# Side-chain swaps in a nanobody against a DUF4258 protein

The target is a DUF4258 domain-containing protein from Planctomycetota.

Target sequence: MNLHDALIDWDEPDDENSNTGHIAEHGLTPDEVESALFDGDTTFDVSDSSGRPIAFGKTVTGRFIAIVFEVLNIADPLIVRPITAYEVSEPRK

Starting nanobody, numbered sequentially along the chain: QVKLEESGGGLVQAGRSLRLSCAASEHLSRFLVMGWFRQAPGKERESVAVIFLNGLLTSYADSVKGRFTISRDNAKKTLYLQMNSLKPEDTAVYYCAAGRLGLRGRWSWGQGTQVTVSS

This is the structural model for those sequences.
Amino acid sequence: MNLHDALIDWDEPDDENSNTGHIAEHGLTPDEVESALFDGDTTFDVSDSSGRPIAFGKTVTGRFIAIVFEVLNIADPLIVRPITAYEVSEPRK
Amino acid sequence: QVKLEESGGGLVQAGRSLRLSCAASEHLSRFLVMGWFRQAPGKERESVAVIFLNGLLTSYADSVKGRFTISRDNAKKTLYLQMNSLKPEDTAVYYCAAGRLGLRGRWSWGQGTQVTVSS
Repeated sequence: MNLHDALIDWDEPDDENSNTGHIAEHGLTPDEVESALFDGDTTFDVSDSSGRPIAFGKTVTGRFIAIVFEVLNIADPLIVRPITAYEVSEPRK
Repeated sequence: QVKLEESGGGLVQAGRSLRLSCAASEHLSRFLVMGWFRQAPGKERESVAVIFLNGLLTSYADSVKGRFTISRDNAKKTLYLQMNSLKPEDTAVYYCAAGRLGLRGRWSWGQGTQVTVSS
């Protein structure tokens, strides 16, 4: 397993059904999504509805978001692809 | 400041089994990935087994496939390595590690536990 930071797979913004377009529908940018993915307090789970990996974290812009993603490569390098992301209520605790 | 503490190592005859445990100080949801690594004297540290989330994906070194099983118990905050059919070449210090997506290669590491397999 490579211990360096994961690479994030983003589509070109103008591609039909691009993941950048999907997050933009929720008012989010790739930079915000990446800031939440790499935040030290971010937690990870499996989505009940889709069975896909999901992350919950805070963007550098102060928004708490859920990020549904997939793992494209698990070995050298680790590559993840965001599918969608949206703002959610931050749990108290 | 996640703390990881390994246990279950020791001296064992070839062909026997050991189960390693790694207790975490935090809920395992803090980590996308957890794993077991090992380092034999004079060799580089190598990946043994890796588990994503609750077992969505697992990966094993070729040398341990079919003999070792990685698992985790979120309620106990514990990662396990079941090591069956041990061989002298499995002799090493075994390290528990846990990682997020992006801490510049900053995995959290345990102190290691010695496993010695005698022929």

All structures and binding effects here are computed predictions, and none has been measured.

## R30→Y/F52→I

The predicted verdict on R30→Y/F52→I is greatly improved binding. In the binder's CDR1, tyrosine gives up arginine's salt bridge to target D41 but keeps a hydrogen bond to the backbone of G40. In CDR2, isoleucine packs against target I74, which phenylalanine only grazed, and binder V50 joins it there. Better nonpolar packing may outweigh the lost charge pair, though neither swap can be credited alone. This mutant becomes the current lead.

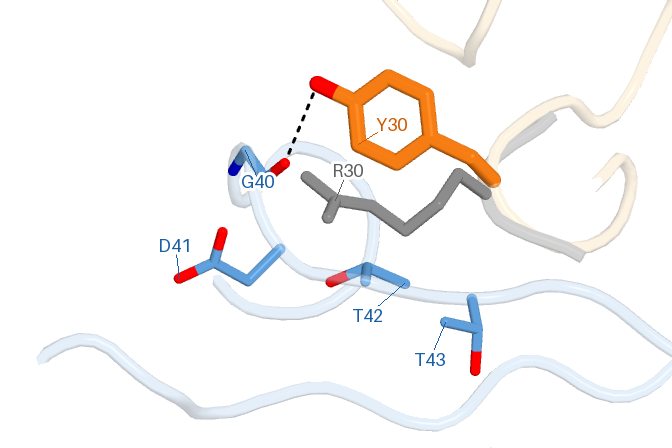
R30→Y beside target G40, D41 and T43, with the old side chain gray, the new one orange and target residues blue. In every panel, a dashed line is a polar contact in that particular model; a bond that most other predictions lack is treated as absent in the text.

## T58→V

On this prediction, T58→V would make binding much the same. Both side chains at this CDR2 position merely brush target I74, so trading a hydroxyl for a methyl probably has little to act on. The lead keeps T58.

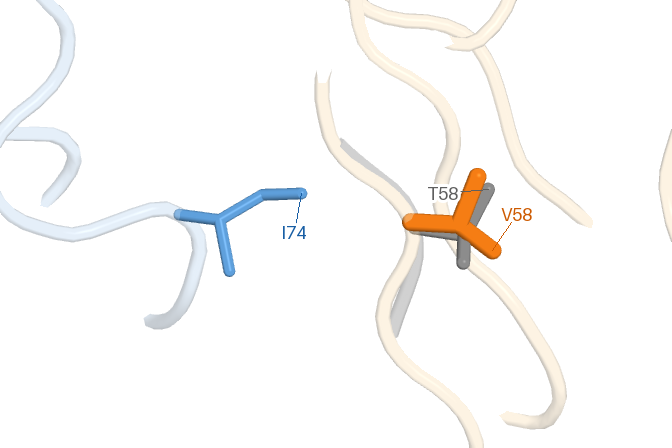
T58→V near target I74.

## S29→N/L32→I

With S29→N/L32→I in CDR1, predicted affinity falls. Asparagine keeps the backbone hydrogen bond to target F44 and adds contact with T43, while isoleucine meets F44 and F69 as leucine did. Elsewhere, binder Y30 gains packing, but R100 loses its hydrogen bond to target D39 and its packing on G40. These mixed changes single out neither swap, and both are dropped.

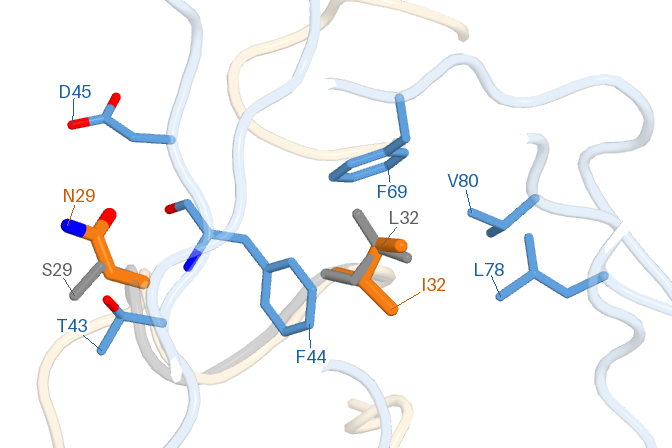
S29→N/L32→I with target T43, F44 and F69.

## I52→V/L53→V

The swaps I52→V/L53→V shorten adjacent CDR2 side chains, and the modelled grip loosens. V52 still reaches target I74. V53 retains target F44, D45 and V46 but loses P53. Thinner hydrophobic packing could explain the decline, with either valine responsible. The lead is unchanged.

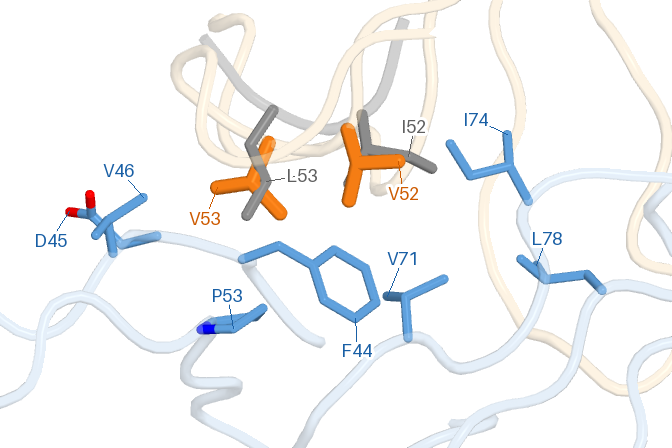
I52→V/L53→V with target F44, V46, P53 and I74.

## L57→F/L101→A

Carrying L57→F/L101→A, the binder is expected to attach far less firmly, and no reliable bound arrangement emerges. In the lead, CDR2's L57 rests on target V71, while CDR3's L101 fills a hydrophobic patch formed by target A6, L37, F38, F44, L78 and V80. Alanine would leave much of that patch empty, making it the likelier cause, although crowding by F57 cannot be excluded. Both leucines stay.

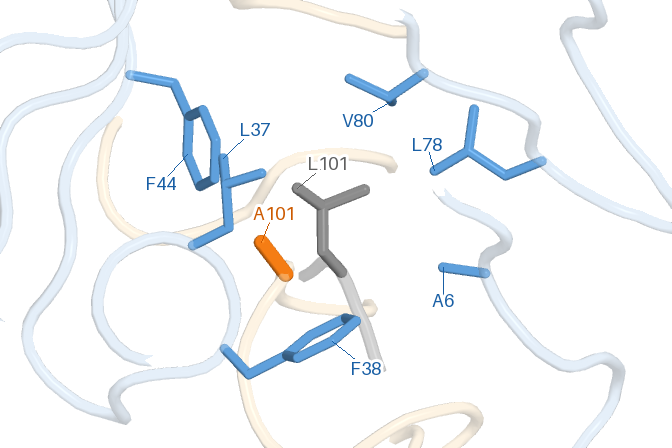
L101→A at the site lined by target L37, F38, F44 and V80.

## S59→F/L103→R

For S59→F/L103→R, the computed verdict is reduced binding. In CDR2, phenylalanine lies against target I74, as serine already did. In CDR3, arginine reaches target F38, whereas leucine only skimmed D5. The added contact does not explain the loss, and neither swap is kept.

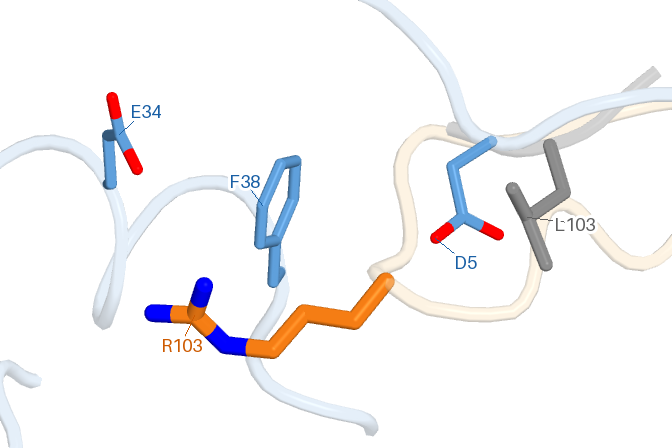
L103→R near target D5, E34 and F38, with the old binder overlaid on the new pose.

## F31→M/S59→M

On this prediction, F31→M/S59→M would weaken binding. CDR1 position 31 hardly meets target F44 with either side chain, while M59 extends from target I74 to A75. Both larger replacements for S59 have now appeared in poorer mutants, hinting that bulk is unhelpful there, but each had a companion swap. The lead stands.

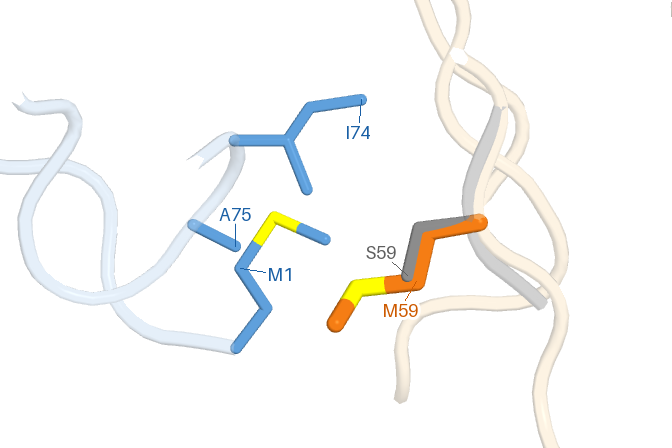
S59→M beside target I74 and A75.

## G102→L/R104→K

Putting G102→L/R104→K into CDR3 lowers predicted affinity. Like glycine, L102 makes only glancing contact with target D5, A6 and F38. Lysine preserves the backbone hydrogen bond to D5 but loses arginine's packing against it. That loss, or the reduced freedom of a loop without this glycine, may be the cost. The pair is set aside.

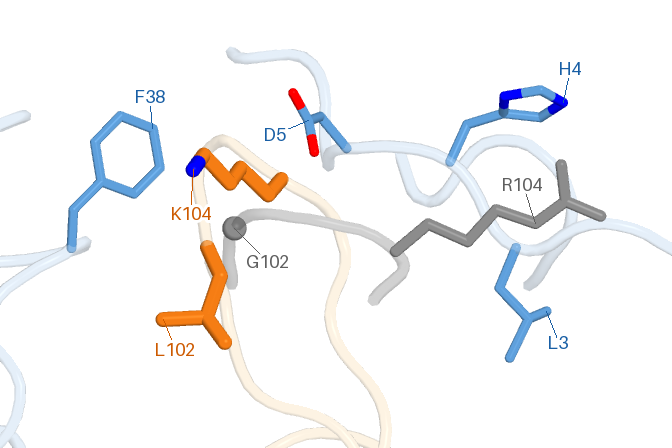
G102→L/R104→K near target D5 and F38.

## L103→H

The binder is altered by L103→H, and its modelled grip stays about as it was. Leucine grazes target D5, and histidine grazes D5 and F38. This CDR3 position seems peripheral enough to accept either. L103 remains.

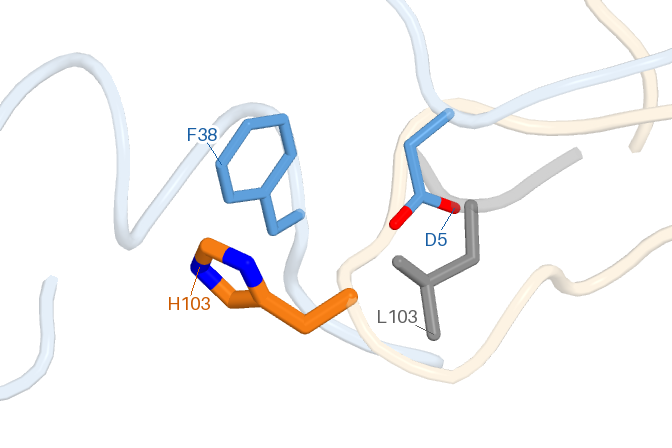
L103→H near target D5 and F38, with the old binder overlaid on the new pose.

## G102→I

Carrying G102→I, the binder is predicted to attach much less firmly. Isoleucine packs against target F38, which glycine hardly reached, so contacts alone do not account for the drop. A bulky, β-branched residue may restrict the backbone next to binder L101 and disturb its seating. The lead retains glycine.

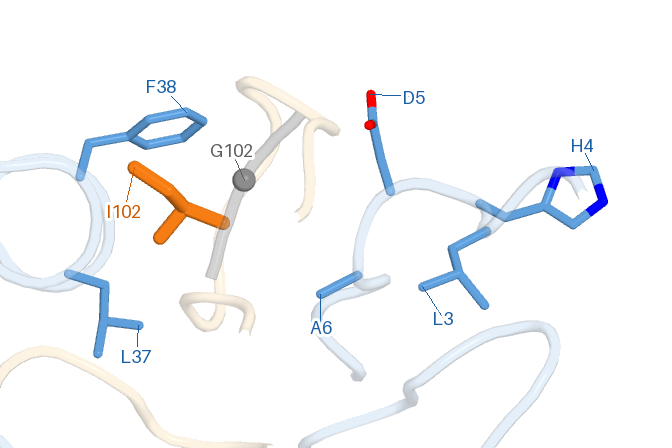
G102→I near target D5, A6 and F38.

## L56→V

The predicted verdict on L56→V is improved binding. Both side chains sit against target P53, but with valine, binder I52 also reaches target V71 and framework W109 reaches target M1. The shorter side chain may let CDR2 settle more closely without sacrificing its own contact. This mutant becomes the current lead.

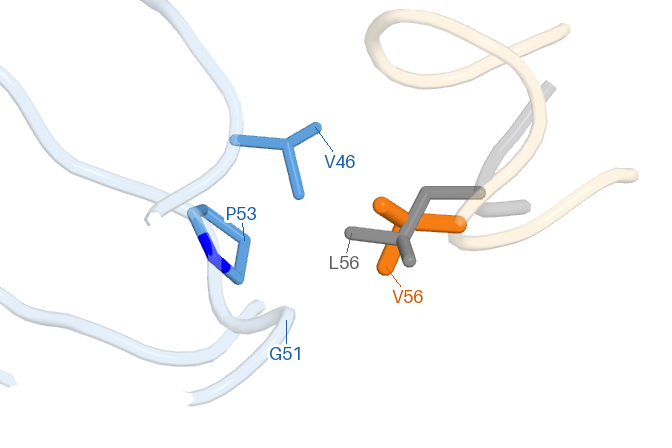
L56→V beside target V46, G51 and P53.

## G102→K/W107→F

On this prediction, G102→K/W107→F would make binding weaker. In CDR3, lysine packs against target D5 and F38, and phenylalanine adds target M1 to tryptophan's contact with L3. Binder L101 gains a backbone hydrogen bond to target A6, but R104 loses its bond to D5 and W109 loses M1. The loop appears to rearrange, possibly because of bulk at 102. Neither swap is retained.

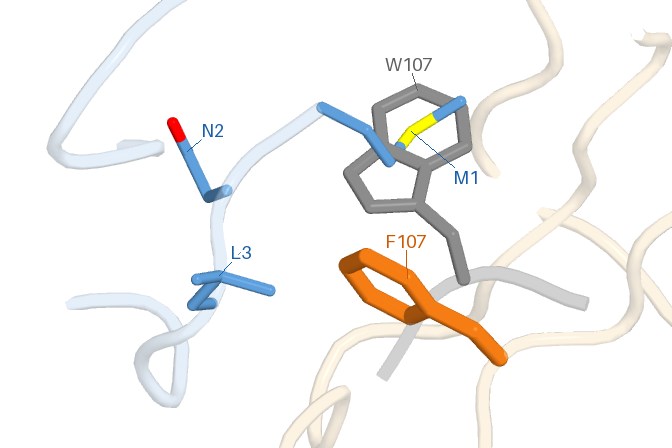
W107→F beside target M1, N2 and L3.

## S29→R/G102→S

With S29→R/G102→S in the binder, predicted affinity rises. Arginine keeps the backbone hydrogen bond to target F44 and lays its side chain against T43, while binder Y30 gains packing on target D41. Serine only skims target F38, D39 and G40. The gain comes despite lost hydrogen bonds from binder R100 to target D39 and T42, and from R104 to D5. Positive charge may suit this acidic region, but the swaps are not separated. Both enter the current lead.

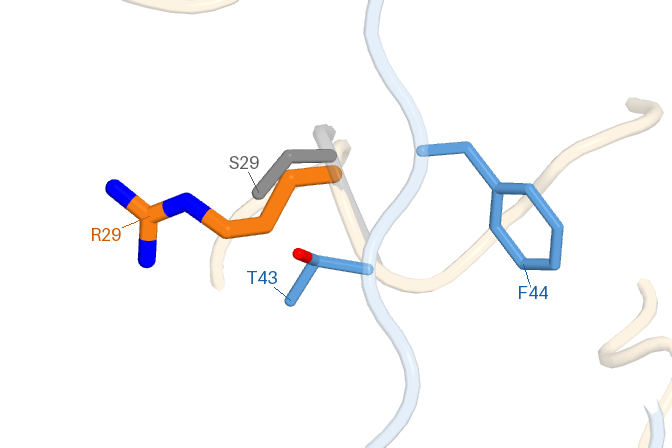
S29→R beside target T43 and F44.

## L53→V/G99→L

After L53→V/G99→L, the modelled grip is essentially unchanged. V53 keeps target F44 and V46, trading P53 for D45. In CDR3, leucine reaches target L78, where glycine had no lasting contact. Meanwhile, binder L57 and S59 lose target V71 and I74, so gains and losses may cancel. The lead is kept.

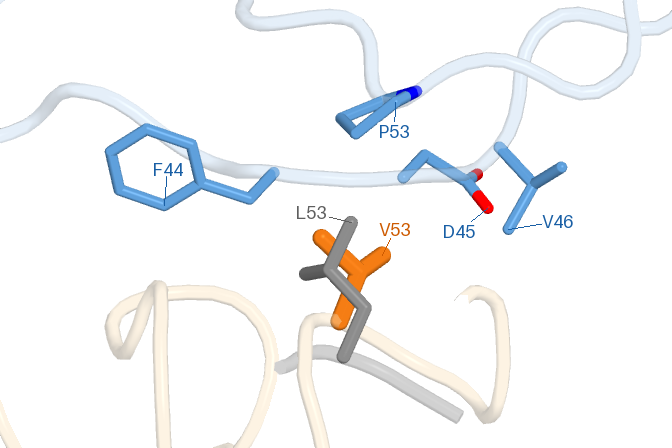
L53→V with target F44, D45, V46 and P53.

## G99→L

Carrying G99→L alone, the binder is expected to attach about as firmly as the lead. The same contact with target L78 appears, and the same contacts with V71 and I74 vanish, tying that exchange to L99. The comparison also suggests that L53→V costs little, shifting suspicion for the earlier double-valine loss toward I52→V. G99 stays.

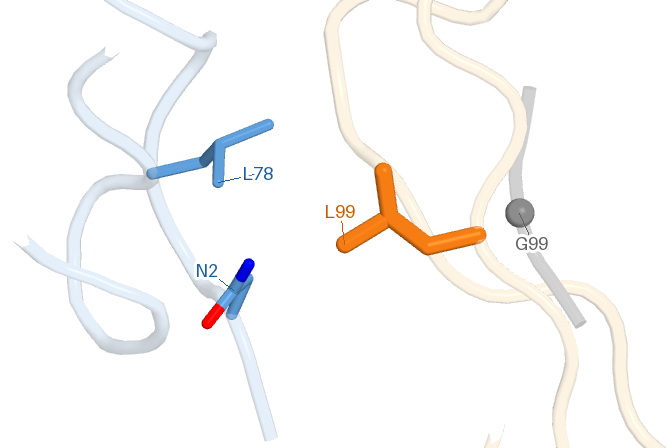
G99→L near target N2 and L78.

## L53→Y

The computed verdict on L53→Y is sharply reduced binding, with no dependable model of the complex. Leucine fits against target F44, V46 and P53, and the smaller valine seems tolerated. Tyrosine's rigid, hydroxyl-tipped ring is probably too large for this site. The lead keeps leucine.

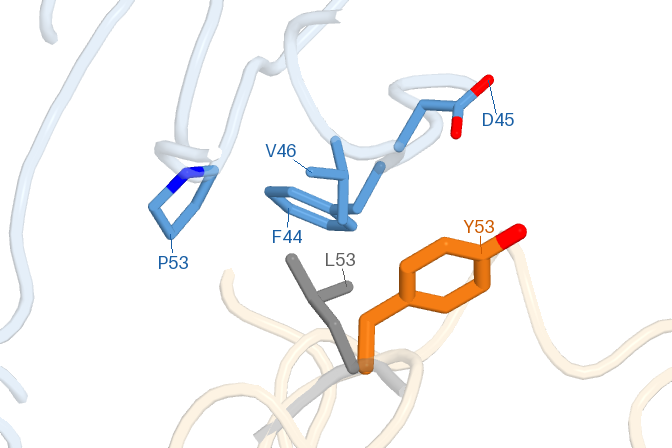
L53→Y at the site of target F44, V46 and P53.

## R29→K/S102→Y

On this prediction, R29→K/S102→Y would weaken binding. Lysine preserves the charge, the contact with target T43 and the backbone bond to F44, but binder Y30 loses target D41. Tyrosine presses against target F38, D39 and G40, which serine only skimmed. The result fits a preference for small residues at 102, though lysine may share the blame. Neither is adopted.

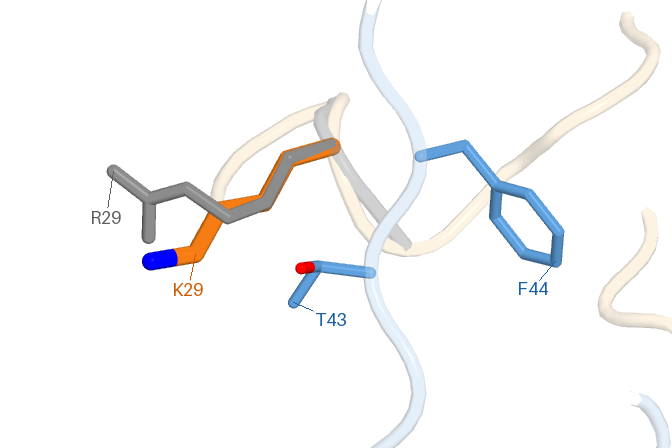
R29→K beside target T43 and F44.

## R29→S/I52→V

When R29→S/I52→V goes into the binder, predicted affinity falls steeply. Serine retains the backbone bond to target F44 but loses T43, while valine still meets target V71 and I74. Binder Y30 loses target D41 and V56 loses P53, and restored hydrogen bonds from R100 evidently do not compensate. Either swap could contribute, and the lead stays as it is.

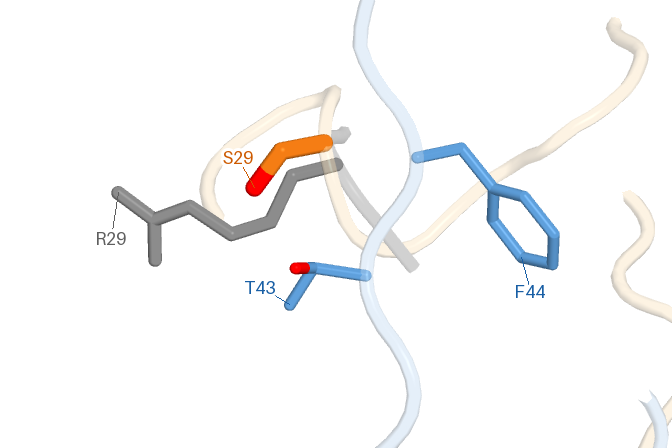
R29→S beside target T43 and F44.

## R29→D

The binder is altered by R29→D, and its modelled grip loosens greatly. Aspartate keeps both the contact with target T43 and the backbone bond to F44, yet binder Y30 loses its packing on target D41 and T43. R100 again regains hydrogen bonds to no apparent benefit. Repulsion is a plausible cause, since this stretch of the target carries D39, D41 and D45. Arginine is retained.

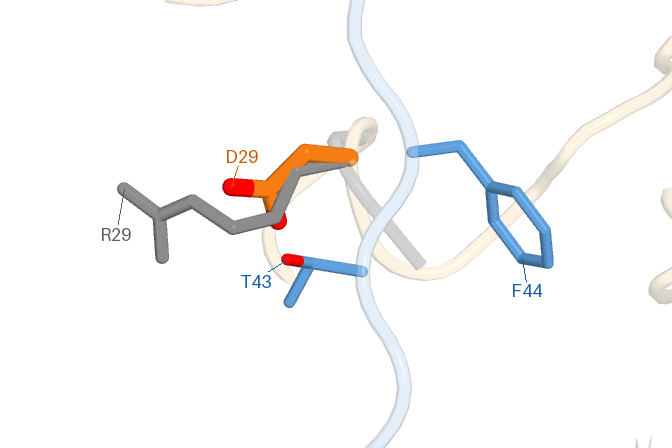
R29→D beside target T43 and F44.

## What the target asks of a binder

The best design carries S29→R/R30→Y/F52→I/L56→V/G102→S. It is predicted to bind far better than the starting nanobody, with a confidently modelled interface.

Final sequence: QVKLEESGGGLVQAGRSLRLSCAASEHLRYFLVMGWFRQAPGKERESVAVIILNGVLTSYADSVKGRFTISRDNAKKTLYLQMNSLKPEDTAVYYCAAGRLSLRGRWSWGQGTQVTVSS

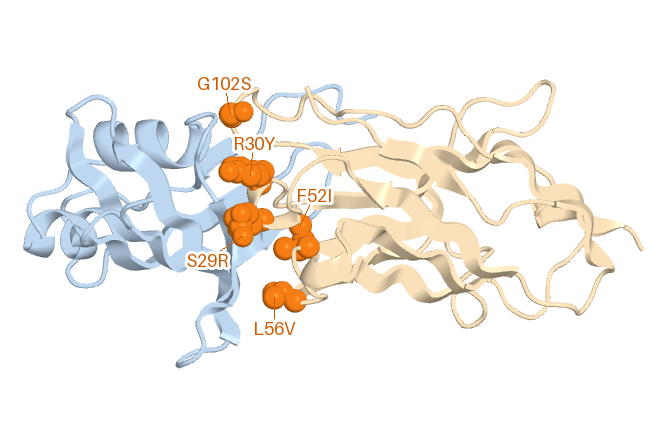
The final complex, with the target pale blue, the binder pale orange and side chains that differ from the start as orange spheres.

The predictions favor a largely hydrophobic interface built from well-fitted aliphatic side chains. Binder L101 sits against target L37, F38 and F44, with L32 covering F44 and F69. In CDR2, I52 meets target V71 and I74, while L53 and the compact V56 cover V46 and P53. At the margin, binder R104 meets target D5 and A6, and W107 and W109 meet the target's N-terminus.

Beside the target's acidic stretch, the favored pair is R29, backbone-bonded to target F44, and Y30, packed on D41 and T43. Position 102 does best with glycine or serine.

The clearest things to avoid are negative charge at 29, tyrosine at 53 and isoleucine at 102. Paired swaps also caution against other large residues at 102, bulk at 59 and shortening I52 or L101. The swaps tried at 58 and 99, and histidine at 103, offer no predicted gain. Added contacts alone are a poor guide here, since the predictions appear to favor side chains that fit without displacing their neighbors.